Mutating a minibinder against a DUF4116 protein

The target is a DUF4116 domain-containing protein from Arcobacteraceae.

Target sequence: MDFERFIEKINNNFEYKTIVKKVLSNEPCALQDAKEYLKDDKELVLFVSRFDRLIGEHISTNLKKDKEFLLEFSKYNHTAPYFMDDSLRTNKKFLLDLIKVNYKTLLLLNLDYILGLKDENN

Starting binder sequence: MSPRRRFRRRVVRRLIREFPDMLARLKRNAKELAAKGDEATEEELDRVLADIIGFDKFKKRFEELSGAKSEREKKRYNAALVDGLD

Computed backbone of the complex, before any changes:
């Protein structure tokens, strides 16, 4: 199907999100090529995360910085450390909140940033 | 099956057997750290750091033995490894 014709059908009202959900349930990696407003949709991203563990790599830059969203995402998916904004990787309070929500997130943290936190009191 | 492939299977099986004990220690230490928050001592932080360093070493060996070539493949394998925890 022509991608432009697909986009025209998606722009049709309430039905566009239903069609997008159907496509992404079968091909979650298509989120990578979606418009930014779809990558920024919290409900859509949480829905698609059921079908692709690594979907967070394709979400919007705003959601990658959104602490509240990342904590909610982490209740169901431990991969936030792979895609969360670099500014969060050195935020002690956020990292403790992340571990509290899902301890498995600790296992995927970037060690270079964590060792830097150890040295901050030097 | 080639000798190199057979050797990798043996190493992976050993890593999988040792993995639950390492994770149980890390889970306990991480929960204690989260409960204390800002009141955690340097010793408590050092225990968790040691656990992360040990686990990072395990992840790197698992990536090599699984044949992961790209960063995305490494992420996929490590996320699946962690997902298998009960």

All structures here are computed rather than measured, as is every verdict on whether a mutation strengthens, weakens or maintains binding.

Problem: The binder's V82, in helix 5, nestles among the target's H78, K104, L107 and L108. What does V82->H do?

Solution: The variant ranks far lower than the start and cannot be placed reliably on the target. Histidine is probably too large and polar for a site lined partly by leucines.

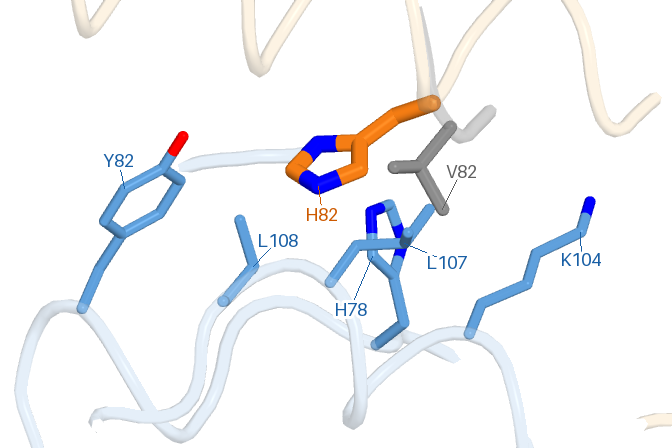
V82->H beside target H78, K104, L107 and L108, with the old side chain gray, the new one orange and target residues blue. In every panel, a dashed line is a polar contact in that particular model; the description keeps to bonds found in a majority of the models.

Problem: In the same helix, A79 rests against target R53 and makes a backbone hydrogen bond with target H78. Binder D83 touches both and forms a salt bridge with R53. How does A79->M/D83->P fare?

Solution: It ranks far below the start, with no dependable binding mode. Proline may disrupt the helix while removing the salt bridge, or methionine may crowd a close approach. The pair cannot tell us which.

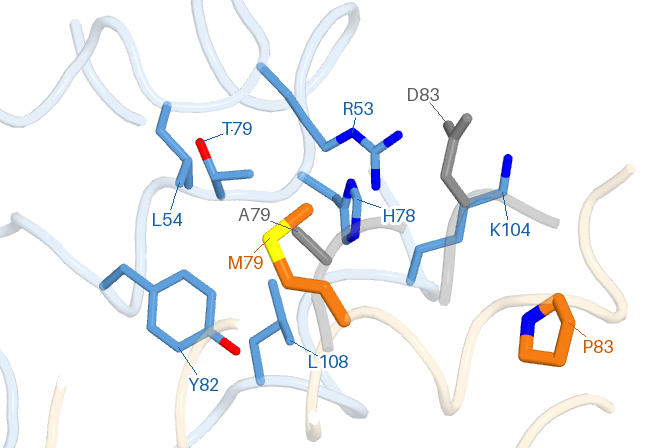
A79->M/D83->P near target R53, L54 and H78.

Problem: Binder K75, also in helix 5, forms a salt bridge with target E57 and lies against target Y82, with which it shares a backbone hydrogen bond. What follows from K75->R?

Solution: The ranking is essentially unchanged, and lysine stays. Arginine keeps the Y82 contacts but lets go of E57, which suggests that this salt bridge contributes little.

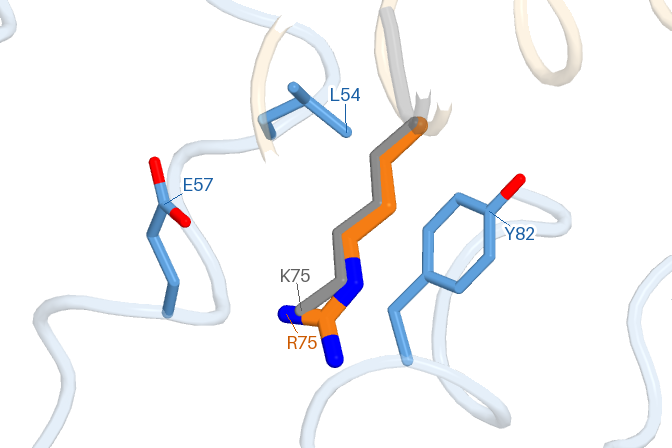
K75->R with target L54, E57 and Y82.

Problem: Binder D46, in helix 3, pairs its charge with target K118, while V82 sits by target L107 and L108. Where does D46->E/V82->N land?

Solution: Far lower than the start, and its placement is uncertain. Glutamate preserves the charge, so suspicion falls on the polar asparagine among leucines. That would agree with the histidine result, although neither mutation is tested alone.

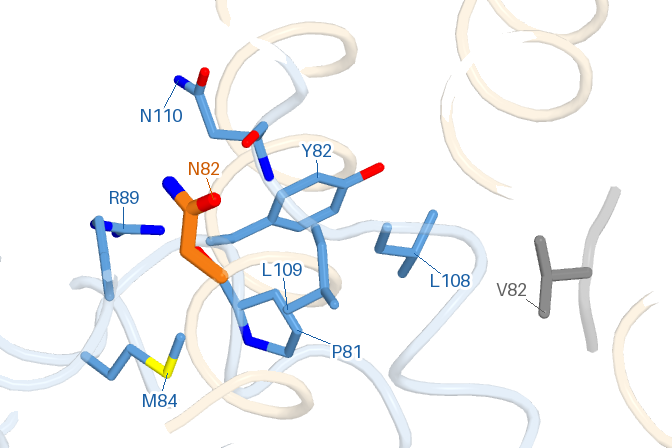
V82->N in an overlay with target Y82, L108 and L109.

Problem: Binder K75 contacts target E57 and Y82, and one turn along, N78 only grazes target Y82 and L108. What happens with K75->Q/N78->L?

Solution: This variant ranks far lower than the start, and no trustworthy complex emerges. It removes a charge and trades an amide for a hydrocarbon, but the contacts do not reveal which change matters.

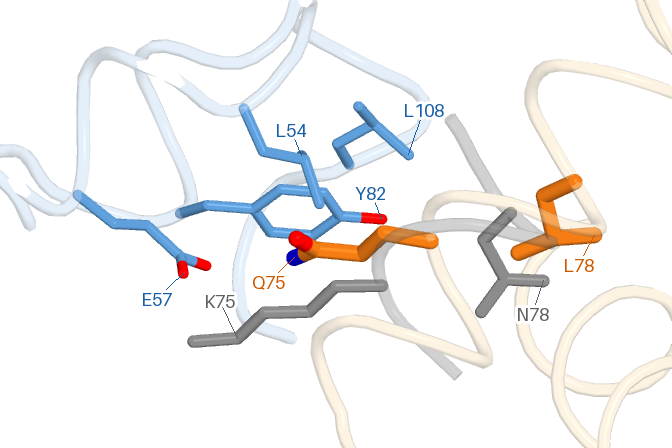
K75->Q/N78->L in an overlay with target L54, E57, Y82 and L108.

Problem: Binder A79 meets target R53 and H78. L85, at the end of helix 5, leans on target K104 and makes a backbone hydrogen bond with it. What about A79->G/L85->F?

Solution: The pair ranks far below the start, leaving no clear arrangement to inspect. Glycine may loosen the helix, or the aromatic ring may fit poorly beside K104.

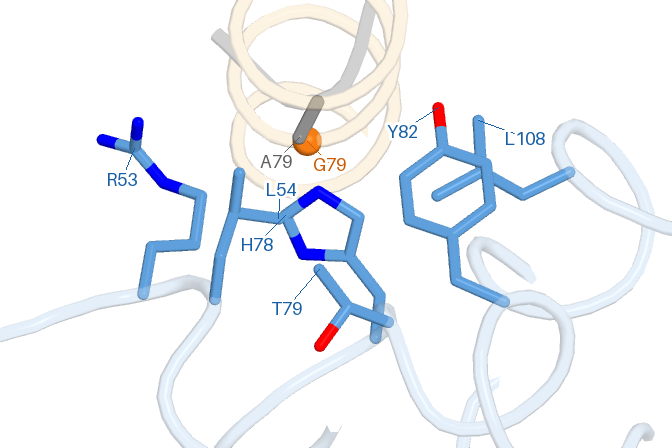
A79->G in an overlay with target R53, L54 and H78.

Problem: Binder L26, in helix 2, sits against target L107, while A50, in helix 3, has no lasting contact with the target. How does L26->M/A50->T compare with the start?

Solution: It ranks higher and becomes the running best. M26 only brushes L107, and T50 finds no regular partner. Elsewhere, binder K75 reaches target L54 and binder D83 gains a salt bridge with target K104, while D46 loses its bridge to target K118. The gain may come from a small resettling of the interface, and neither mutation can claim it alone.

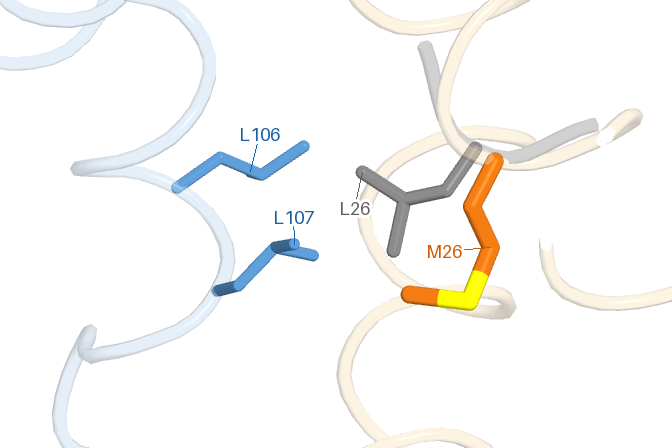
L26->M beside target L106 and L107.

Problem: The binder's last residue, D86, hydrogen-bonds to target Y103 and forms a salt bridge with target K104. What is the effect of D86->A?

Solution: The variant ranks lower than the running best, so aspartate stays. Alanine makes a backbone hydrogen bond with Y103 but cannot pair with the lysine's charge. Binder R72 and K75 also lose touch with target L54, so the cost may be partly local and partly spread along helix 5.

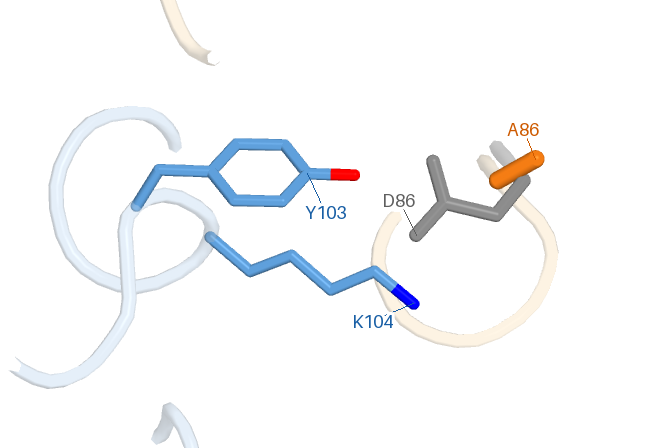
D86->A with target Y103 and K104.

Problem: Binder K75 now lies against target L54 and Y82, retaining its salt bridge to E57 and its backbone hydrogen bond with Y82. What does K75->I bring?

Solution: It ranks far higher and is carried forward. Isoleucine gives up both polar interactions and keeps the contacts with L54 and Y82. A compact hydrophobic side chain probably suits those neighbours better than a long charged one, consistent with arginine making no difference. The interface also rearranges: binder M26 gains target N110, L111 and I114, while binder L49, I52 and F55 give up some earlier contacts.

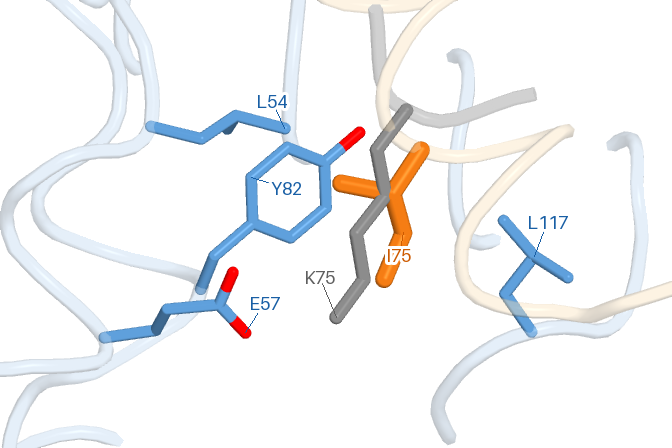
K75->I among target L54, E57, Y82 and L117.

Problem: Binder I52, in the loop after helix 3, touches target Y113, and D86 pairs with target K104. How does I52->V/D86->G rank?

Solution: About level with the running best, and it is not kept. Valine still reaches Y113, glycine only skims target Y103 and K104, and binder L85 picks up target L107. The terminal salt bridge seems dispensable in this setting, so the earlier alanine result need not mean that the charge is essential.

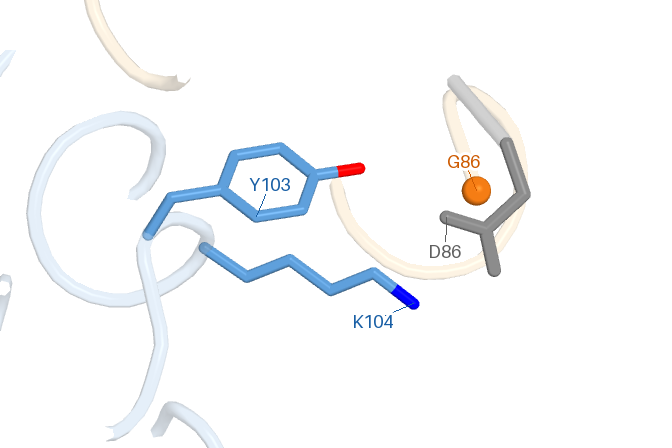
D86->G beside target Y103 and K104.

Problem: Binder L23, in helix 2, has no consistent target partner, and L49, in helix 3, rests on target L106. What comes of L23->F/L49->I?

Solution: The variant ranks higher, and both mutations join the running best. I49 lies against target L109 and Y113 and makes a backbone hydrogen bond with N110, while F23 just grazes target L111. In helix 2, M22 takes over target I114 from M26, and M26 and K27 meet target L107. The branched isoleucine may fit this hydrophobic stretch better, but its share cannot be separated from the phenylalanine's.

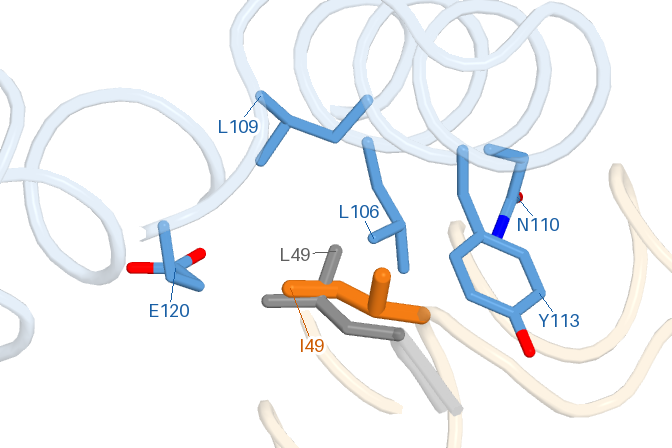
L49->I with target L106, L109, N110 and Y113.

Problem: Binder E42, in helix 3, lies alongside target K92, and F58, in helix 4, covers target L111 and I114. What does E42->D/F58->L do?

Solution: It ranks far lower than the running best. Neither new residue holds a contact, and the binder shifts, with helix 3 meeting target K118 and M26 leaving target N110 and L111. Each mutation keeps the general chemistry but shortens the side chain, so lost reach at one or both positions is a plausible cause.

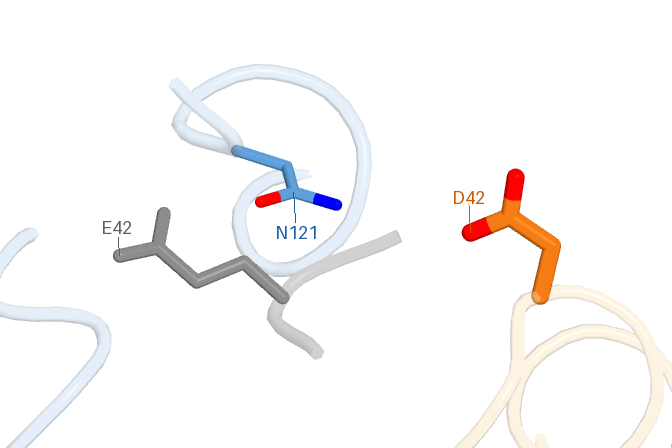
E42->D in an overlay with target N121.

Problem: Binder M26 now fits against target L107, N110 and L111. How does M26->F turn out?

Solution: Far lower in rank, so methionine stays. The binder changes position, and the ring lands on target Y103, L106 and L107, while binder M22 loses target I114. A flexible aliphatic chain can probably follow this surface in a way that a broad, rigid ring cannot.

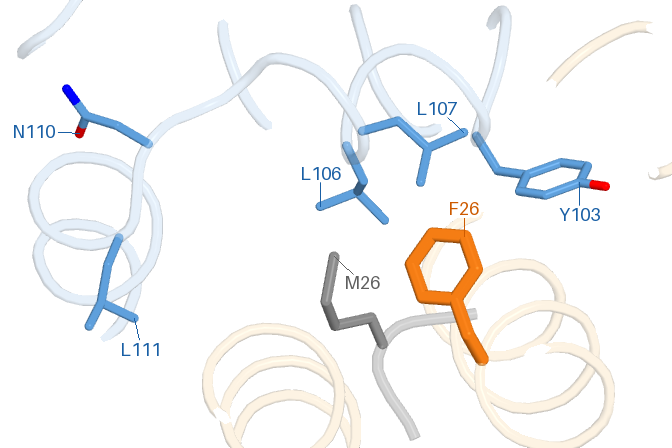
M26->F among target Y103, L106, L107, N110 and L111.

Problem: Binder K31, further along helix 2, leans on target Y103. What changes with K31->R?

Solution: The rank hardly moves, and lysine is retained. Arginine keeps the contact and adds a hydrogen bond to Y103. That bond may be worth little because it replaces bonds that both groups could make with water.

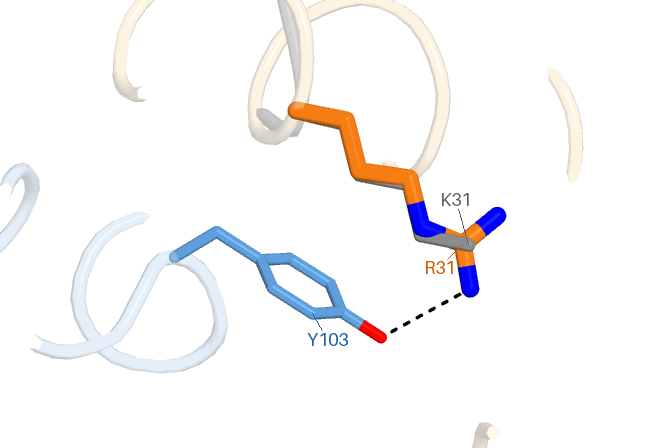
K31->R beside target Y103.

Problem: In the running best, N78 of helix 5 hydrogen-bonds to target Y82 and D112 and touches L111. Where does N78->H place?

Solution: It ranks lower and is set aside. Histidine keeps the bond to Y82 and spreads over target Y82, L111, L115 and L117, but the bond to D112 disappears. Binder M22, M26 and I49 also lose contacts. The small amide seems better shaped to link its polar partners without disturbing the rest of the interface.

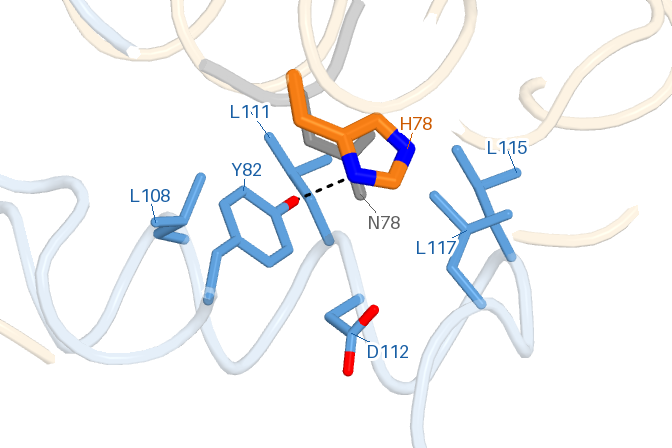
N78->H with target Y82, L111, D112, L115 and L117.

Problem: Binder F23, in helix 2, makes only glancing contact with target L111. What is the result of F23->D?

Solution: The variant ranks far below the running best. Aspartate hydrogen-bonds to target Y103 in a displaced complex, where binder M26 trades target N110 and L111 for Y103 and L106. Leucine and phenylalanine are both accommodated here, so the position probably needs hydrophobic character, perhaps to support the binder's own helices.

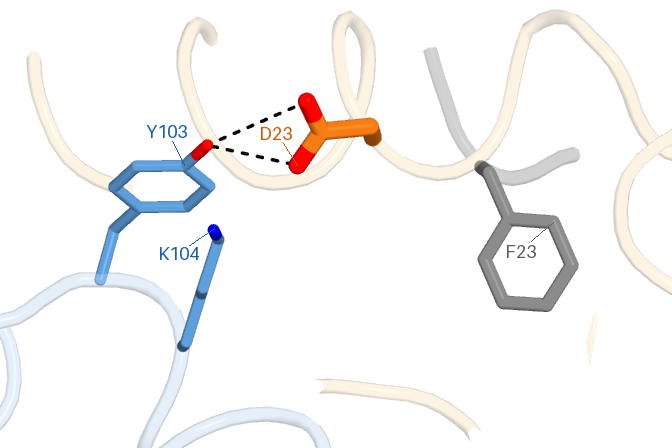
F23->D in an overlay with target Y103 and K104.

The best design overall carries L23->F/L26->M/L49->I/A50->T/K75->I. It ranks far higher than the start, and its interface is predicted with confidence.

Final binder sequence: MSPRRRFRRRVVRRLIREFPDMFARMKRNAKELAAKGDEATEEELDRVITDIIGFDKFKKRFEELSGAKSEREKIRYNAALVDGLD

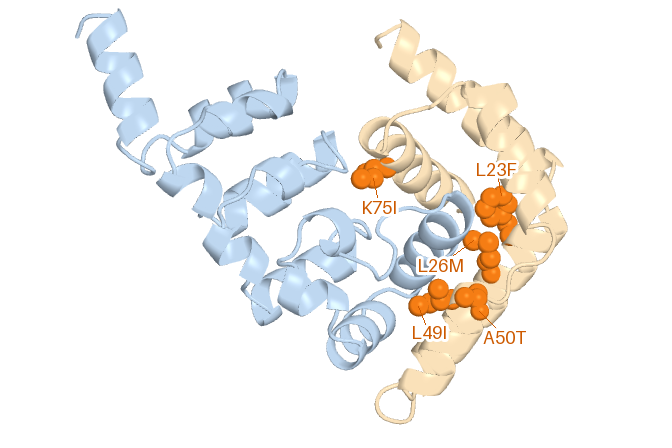
The whole final complex, with the target pale blue, the binder pale orange and side chains that differ from the start as orange spheres.

What, then, does this target want? The predictions favor hydrophobic side chains of well-matched size against its helical stretch from Y103 to L115 and against L54 and Y82. On binder helix 5, the clearest preferences are isoleucine at 75, a small nonpolar valine at 82, and an asparagine at 78 that links target Y82 and D112. On helix 2, they favor methionine over an aromatic ring at 26 and a hydrophobic residue at 23. Binder I49, T50, E42, F58, A79 and D83 also belong to the favored interface, although the evidence for each comes only from paired mutations.

The predictions argue against polar or bulky residues at binder position 82, an acid at 23 and, less certainly, proline or glycine within helix 5. Polar bonds are best weighed site by site: an added hydrogen bond to target Y103 leaves the rank about the same, whereas giving up the salt bridge to target E57 for a hydrophobic side chain brings a large gain in predicted binding.